Mutational analysis of a minibinder against a DUF6950 domain-containing protein

The starting design is a 67-residue minibinder of three helices, modelled with its first two helices against a DUF6950 domain-containing protein from Sphingomonadales.

Target sequence: MTRHHDWETRLGAYLRECRDVPFAWGKHDCCTFVGGAVLAMTGVDHIAAFRGHYRTARGAARALRRFGRGTLVKTVTSKAKPIKVALAQRGDVVLVDDGQGGEAVAIVLGAFAVGVGAHGDQEGLIKIERAAWRRAWRVN

Starting binder sequence: SEAEEQARRTRALLARMERVLREEGGEMSPEDLRRLKDLYFHLQDAFEFGDESPEELIRQSEEFLRQ

On binder helix 1, Glu18 and Leu21 rest on target Thr9, Glu18 pairs with target Arg16, and Arg11 lies near the like charge of target Arg19. On helix 2, Lys37, Asp45 and Glu48 form salt bridges with target Glu8, Arg90 and Arg19, respectively. Between them, binder Tyr40 meets target Thr9, Phe41 lies against Glu8 and Arg90, and Gln44 hydrogen-bonds to the Gly12 backbone. Binder Phe49 occupies a largely nonpolar target patch of Leu109, Phe112, Val114, Leu125 and Lys127. All structures here are predictions, and effects on binding are computed from them rather than measured. Each mutant is built from and compared with the incumbent, the best design so far.

(1) E18D/H42N/E52P has lower predicted affinity than the starting design. The mutant cannot be placed reliably on the target, so its contacts are unknown. Of the replaced binder residues, only Glu18 has steady partners, target Thr9 and Arg16, but the three effects cannot be separated here.

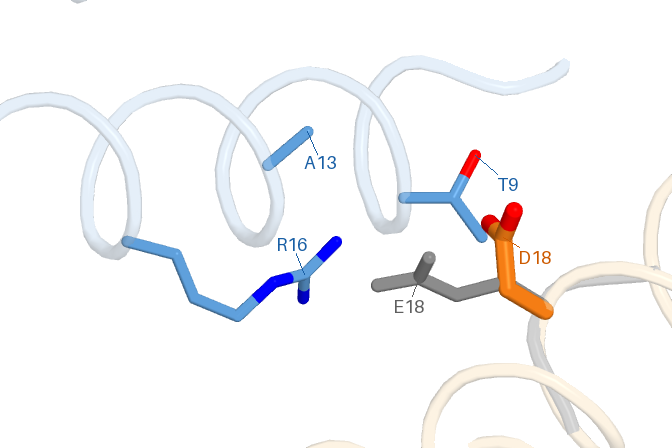
E18D in the triple mutant, overlaid on the earlier pose, with the old side chain gray, the new one orange and target Thr9, Ala13 and Arg16 blue. These views use one predicted model apiece and draw its polar contacts as dashes; the text counts only contacts that most of the models share.

(2) E18D alone is disfavored by the calculation. Aspartate keeps the charge but is a methylene shorter, and in this background it may reach target Arg16 less easily. No dependable pose is available to check that inference.

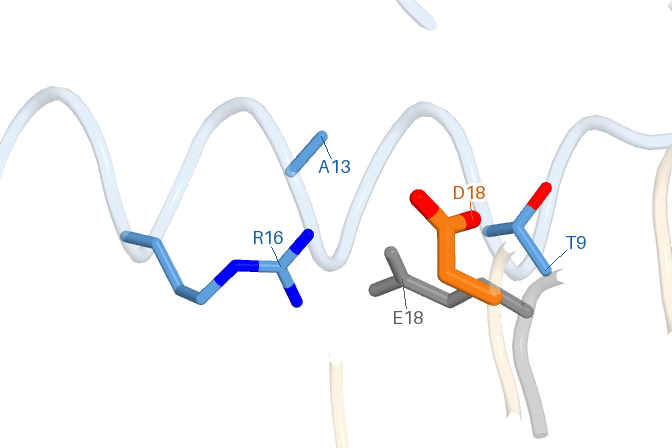
E18D beside target Thr9, Ala13 and Arg16.

(3) With H42N alone, predicted affinity is lower. Binder His42, on helix 2, has no persistent target contact and the mutant's placement is uncertain, so the contacts do not explain the loss.

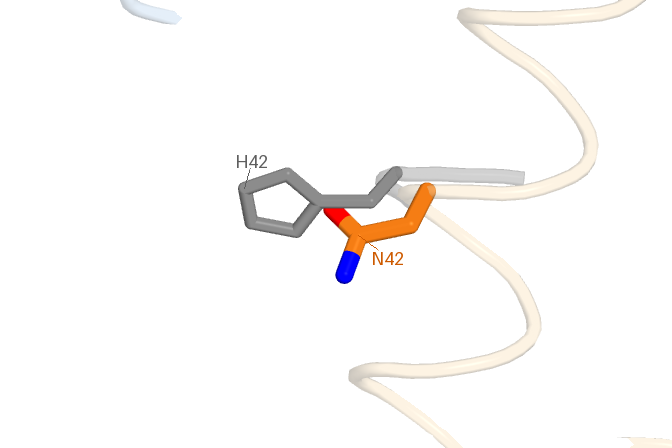
H42N, with no target residue near enough to draw.

(4) The calculation disfavors L21Q/E48Y/F49M. The binder gives up a nonpolar side chain at target Thr9, the charge that pairs with Arg19, and the ring in the nonpolar patch. Any of these could matter, and the new binding geometry is unresolved.

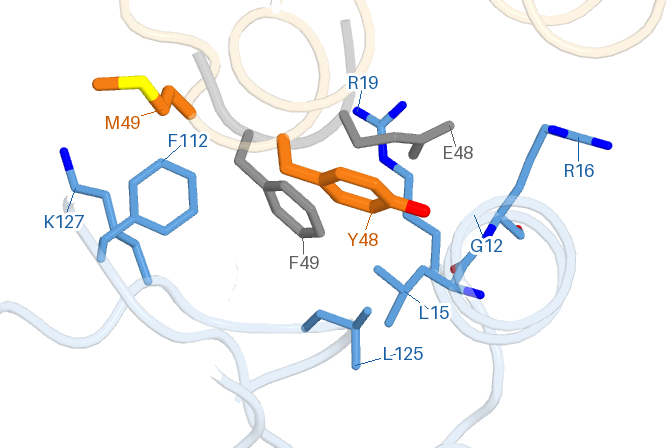
E48Y/F49M with target residues including Leu15, Arg19, Phe112 and Leu125.

(5) Predicted affinity is much lower for Y40M/F41S/F49D. Helix 2 loses three aromatic rings, and no reliable pose emerges. Reduced packing and the cost of bringing a carboxylate to the target's nonpolar patch are plausible causes.

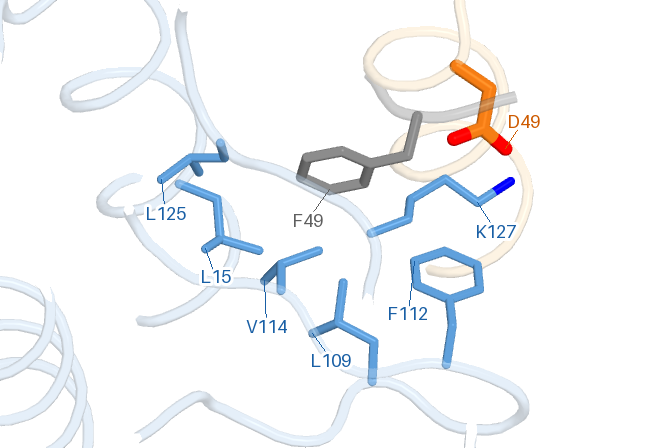
F49D overlaid on the earlier pose, among target residues including Leu109, Phe112, Val114 and Leu125.

(6) E18D/L21Y/F41Y is strongly disfavored by the calculation. Both helix 1 residues on target Thr9 change size, while the ring against target Glu8 and Arg90 gains a hydroxyl. A poorer fit is possible, but the model is too uncertain to show it, and the starting design remains the incumbent.

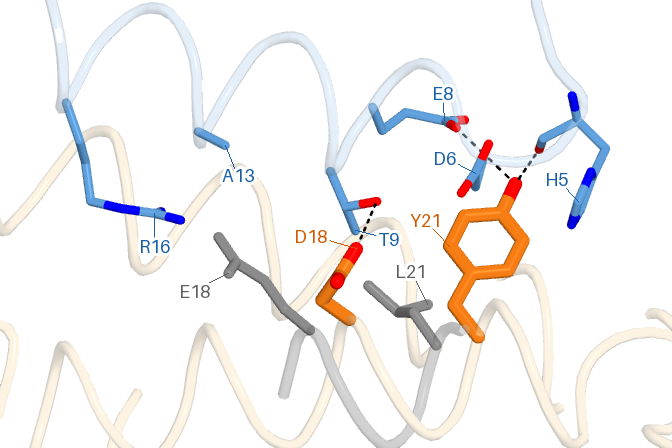
E18D/L21Y near target residues including Glu8, Thr9 and Arg16.

(7) For E18D/E48L/L57V, predicted affinity is much higher, and this mutant becomes the incumbent. Binder Asp18 retains the contacts with target Thr9 and Arg16, Leu48 exchanges the Arg19 salt bridge for packing against target Leu15, and Val57 on helix 3 has no steady partner. Elsewhere, binder Arg11 gains a salt bridge to target Asp20, while Leu14 packs against target Arg16 and Tyr40 hydrogen-bonds to it. Binder Asp45 and Phe49 lose contact with target Phe112, and Phe49 also with Leu125. Since E18D alone is disfavored, the new leucine pairing is an attractive explanation, although no mutant isolates it.

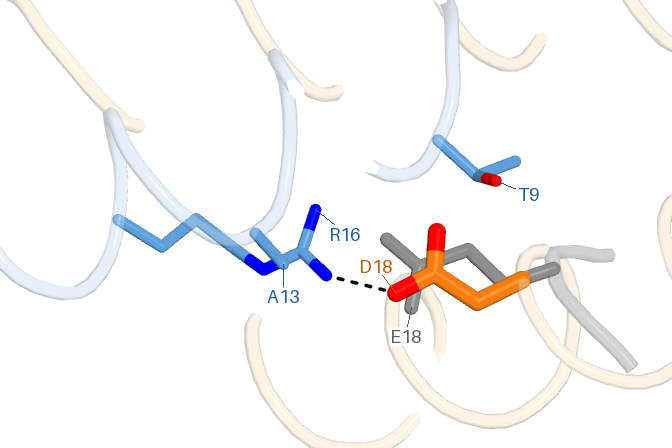
E18D within E18D/E48L/L57V, facing target Thr9, Ala13 and Arg16.

(8) F41L/F47H/L48D has much lower predicted affinity than the new incumbent. In the incumbent, binder Phe47 lies along target Arg16 and Arg19, Leu48 meets Leu15, and Phe41 covers Glu8 and Arg90. The mutant has no trustworthy pose, but shrinking this nonpolar surface and putting a charge near target Leu15 may both be costly.

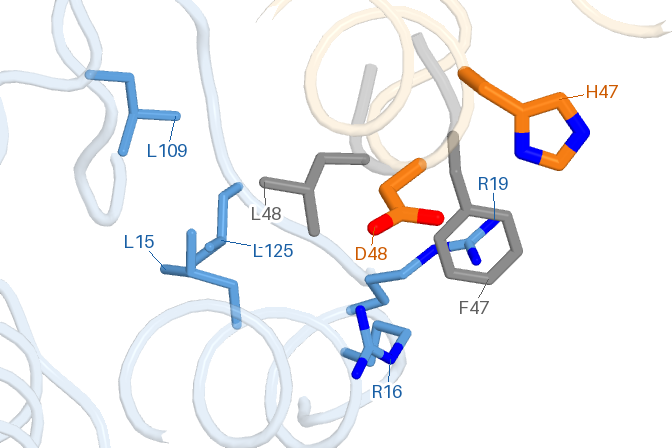
F47H/L48D with target Leu15, Arg16, Arg19, Leu109 and Leu125.

(9) P54I is favored by the calculation and is carried forward. Neither residue at this helix 3 position contacts the target steadily, and a salt bridge from binder Asp51 to target Lys127 disappears, so the contacts do not account for the gain. Replacing proline restores a backbone amide hydrogen and might alter how helix 3 supports the binding helices.

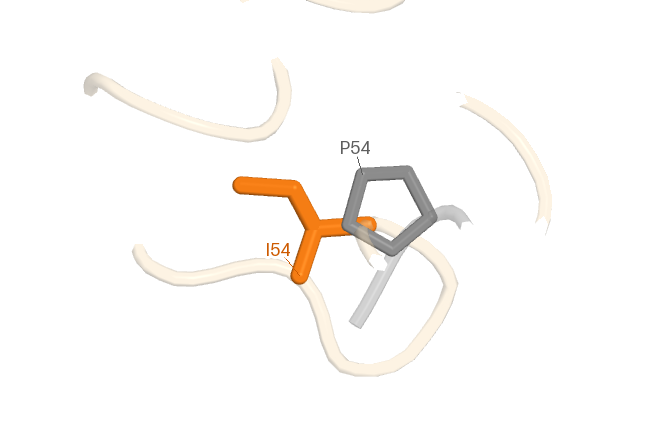
P54I, with no target residue within drawing range.

(10) Y40G lowers predicted affinity. Binder Tyr40 packs against target Thr9 and hydrogen-bonds to Arg16, whereas glycine does neither. Binder Leu21 and Lys37 also lose their contacts with target Thr9 and Glu8, and Asp45 its contact with Leu109. The missing ring and glycine's poor helix propensity may together loosen the interface.

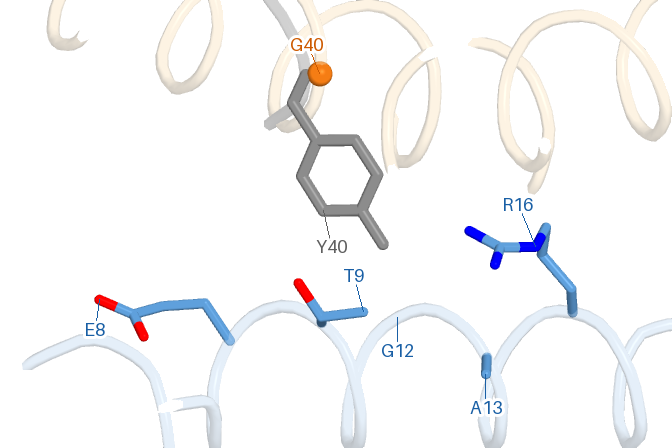
Y40G opposite target Glu8, Thr9, Gly12, Ala13 and Arg16.

(11) The calculation strongly disfavors F41Y. The binder ring leaves target Glu8 and Arg90 and only grazes Lys127 and Glu129, while binder Tyr40 loses its packing on Thr9. The change of partners suggests that the added hydroxyl suits the original arrangement poorly and that the binder shifts in response.

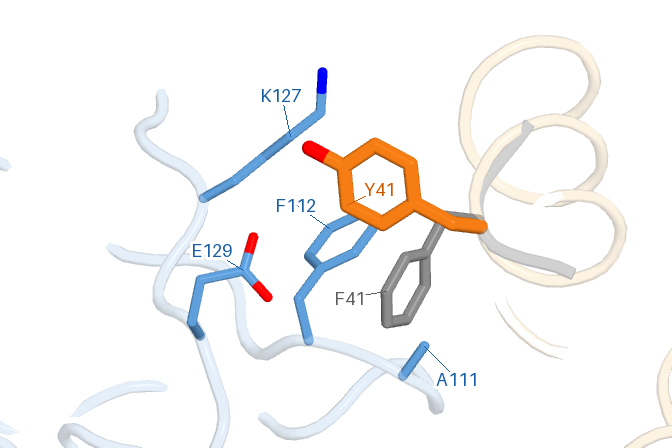
F41Y with the old binder overlaid on the new pose, near target Ala111, Phe112, Lys127 and Glu129.

(12) With R11Y/L21Y/Y40S, predicted affinity is much lower. Binder Tyr11 packs against target Arg16 but lacks arginine's hydrogen bond to that residue's backbone and its salt bridge to Asp20. Binder Tyr21 and Ser40 make no lasting contact, so both positions release target Thr9. Any relief of repulsion near target Arg19 appears too small to compensate.

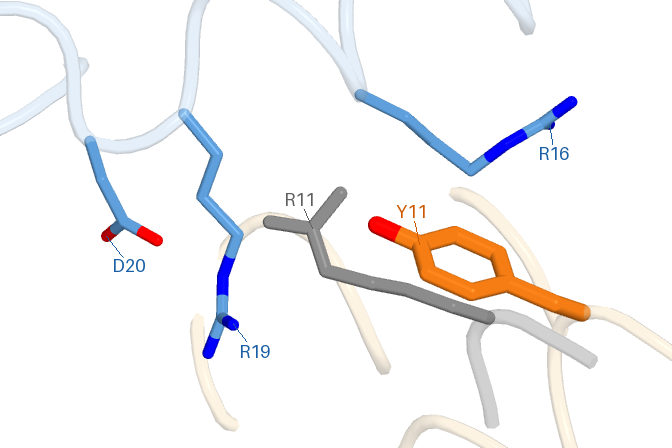
R11Y beside target Arg16, Arg19 and Asp20.

(13) F49Y leaves predicted affinity essentially unchanged, and the incumbent is retained. Binder Phe49 contacts target Leu109, Phe112, Val114, Ile126 and Lys127, whereas tyrosine keeps only Phe112 and Lys127. An aromatic ring against these residues may be sufficient.

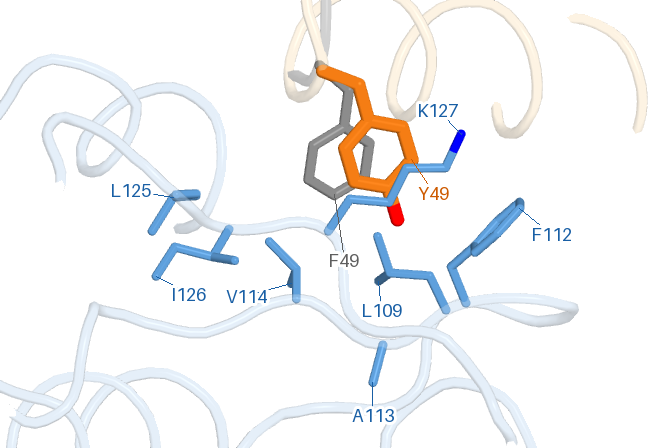
F49Y at the target patch that includes Leu109, Phe112, Val114 and Lys127.

(14) F47N is strongly disfavored by the calculation. Binder Asn47 keeps the backbone hydrogen bond to target Arg19 and adds another, but the ring's packing along Arg16 and Arg19 is gone. Binder Arg11 also loses its links to target Arg16 and Asp20, although Glu52 gains a salt bridge to Arg19 and Phe49 reaches Leu125. Polar contacts seem a poor substitute for a broad ring against these arginines.

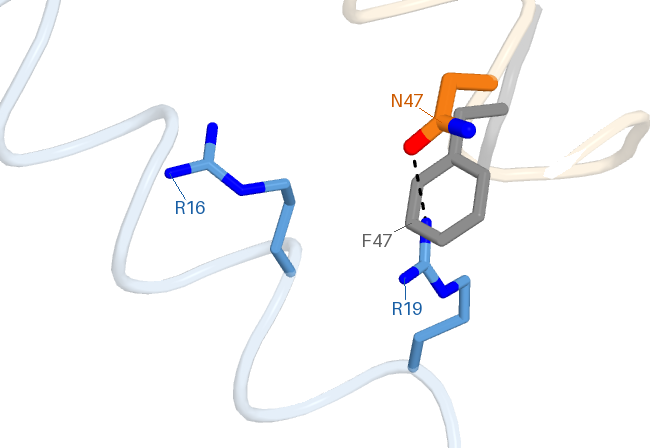
F47N against target Arg16 and Arg19.

(15) Predicted affinity is lower with F41N. Binder Asn41 touches and hydrogen-bonds to target Arg90 but no longer covers Glu8. Binder Lys37 and Leu48 gain packing on target Glu8 and Leu125, while Arg11 loses its bonds to Arg16 and Asp20. The smaller amide apparently cannot span the site as phenylalanine does.

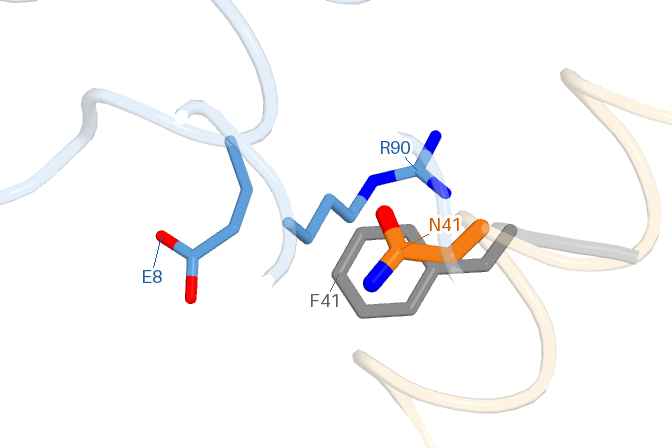
F41N with target Glu8 and Arg90.

(16) D18Q/F41Y/H42L gives much lower predicted affinity. Binder Gln18 stays on target Thr9 but replaces the Arg16 salt bridge with a hydrogen bond, and Leu21 loses contact with Thr9. Binder Tyr41 here remains on target Glu8 and Arg90, and Leu42 has no steady partner. F41Y is damaging alone, so the cost of neutralizing position 18 is unknown.

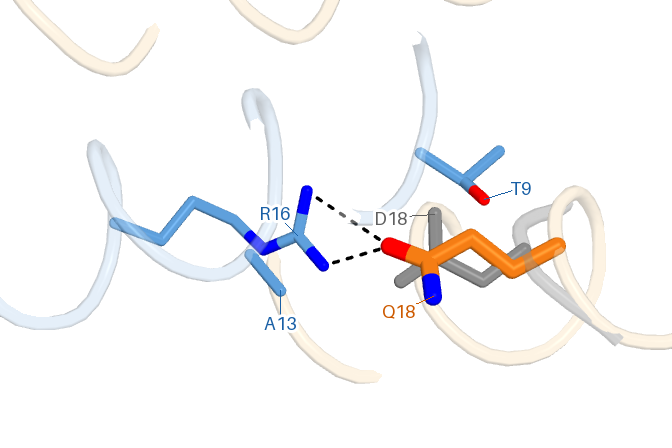
D18Q near target Thr9, Ala13 and Arg16.

(17) The calculation strongly disfavors D18E/Q44L/L48E. The restored binder glutamates form salt bridges with target Arg16 and Arg19, and Leu44 retains packing on Gly12 and Arg16 without glutamine's hydrogen bond to the latter. Binder Arg11 loses its bonds to target Arg16 and Asp20, and Leu14 its packing on Arg16. This partly reverses the changes in mutant 7, suggesting that the network around Arg16 is worth more than a salt bridge to Arg19.

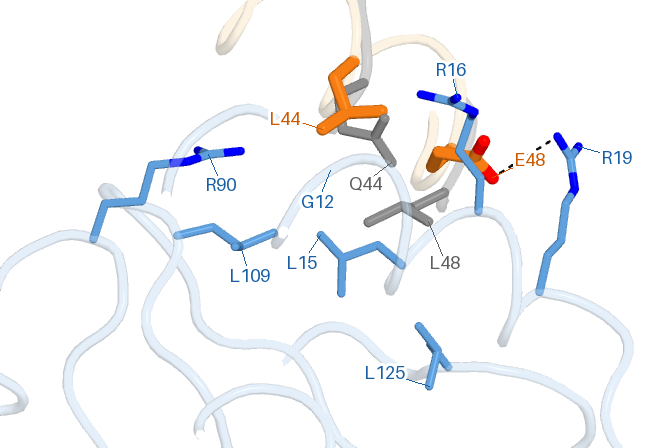
Q44L/L48E with target residues including Gly12, Leu15, Arg16 and Arg19.

(18) For L21S, predicted affinity is much lower. Binder Ser21 scarcely reaches target Thr9, and Asp45 loses contact with target Leu109. Leucine probably supplies nonpolar cover for the threonine that a short polar side chain cannot.

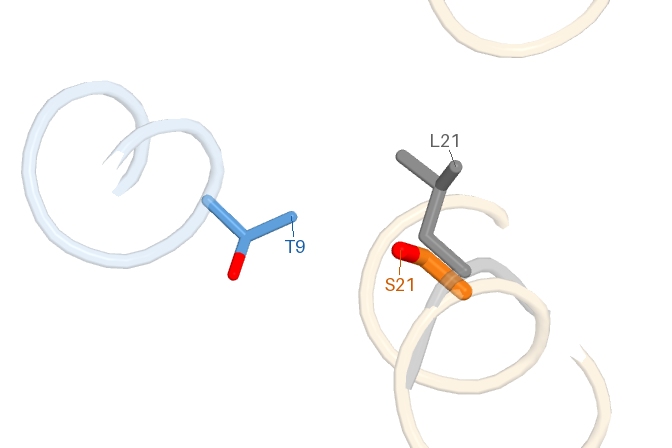
L21S beside target Thr9.

(19) F41Y/Q44L/D45L is disfavored by the calculation. Binder Tyr41 hydrogen-bonds to the target backbone at Glu8 and Gly12 and extends its packing to Leu11 and Leu109. Binder Leu44 rests on target Leu15 and Arg16, and Leu45 on Leu109 and Lys127, giving up the hydrogen bond to Arg16 and the salt bridge to Arg90, respectively. Binder Asp38 now pairs with Arg90, but Arg11 loses its bonds to target Arg16 and Asp20, and Tyr40 moves from Thr9 to Gly12. The new contacts apparently do not repay those lost.

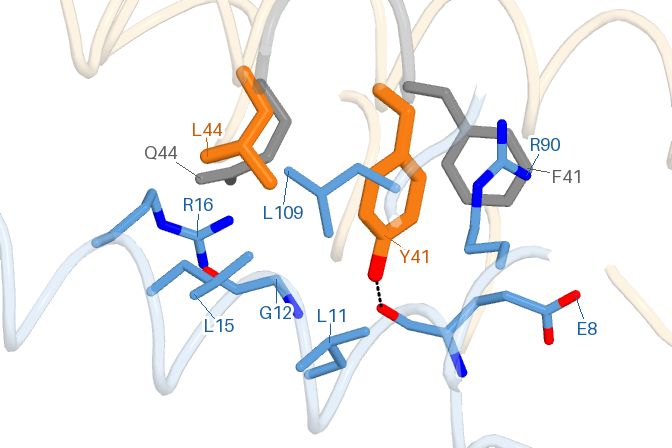
F41Y/Q44L among target residues including Glu8, Gly12, Leu15, Arg16 and Arg90.

The best design overall is mutant 9, which carries E18D/E48L/P54I/L57V. Its predicted affinity is much higher than that of the starting design, and its interface is modelled with confidence.

Final binder sequence: SEAEEQARRTRALLARMDRVLREEGGEMSPEDLRRLKDLYFHLQDAFLFGDESIEEVIRQSEEFLRQ

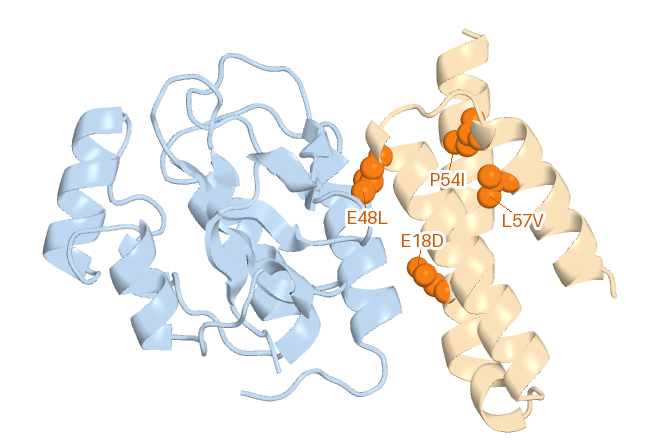
The final complex, with the target pale blue, the binder pale orange and the E18D/E48L/P54I/L57V side chains as orange spheres.

The predictions favor a binder that covers the target helix from Glu8 to Arg19 with nonpolar and aromatic side chains. Single mutations support binder Leu21 on target Thr9, Tyr40 on Thr9 and Arg16, Phe41 across Glu8 and Arg90, and Phe47 along Arg16 and Arg19. Binder position 49 accepts phenylalanine or tyrosine near target Phe112. Leucine at 48, facing target Leu15, is favored in combination with Asp18 and Val57, and away from the interface isoleucine is preferred to proline at 54.

Around this core, the favored design surrounds target Arg16 with binder Leu14, Asp18 and Gln44, and pairs binder Arg11, Lys37 and Asp45 with target Asp20, Glu8 and Arg90, although their separate contributions are not established. The calculations advise against small or polar replacements at binder positions 21, 40, 41 and 47, tyrosine at 41, asparagine at 42 and, on the evidence of combined mutations only, acidic residues at 48 or 49. At positions 41 and 47, they favor keeping the phenyl ring over exchanging it for a new hydrogen bond.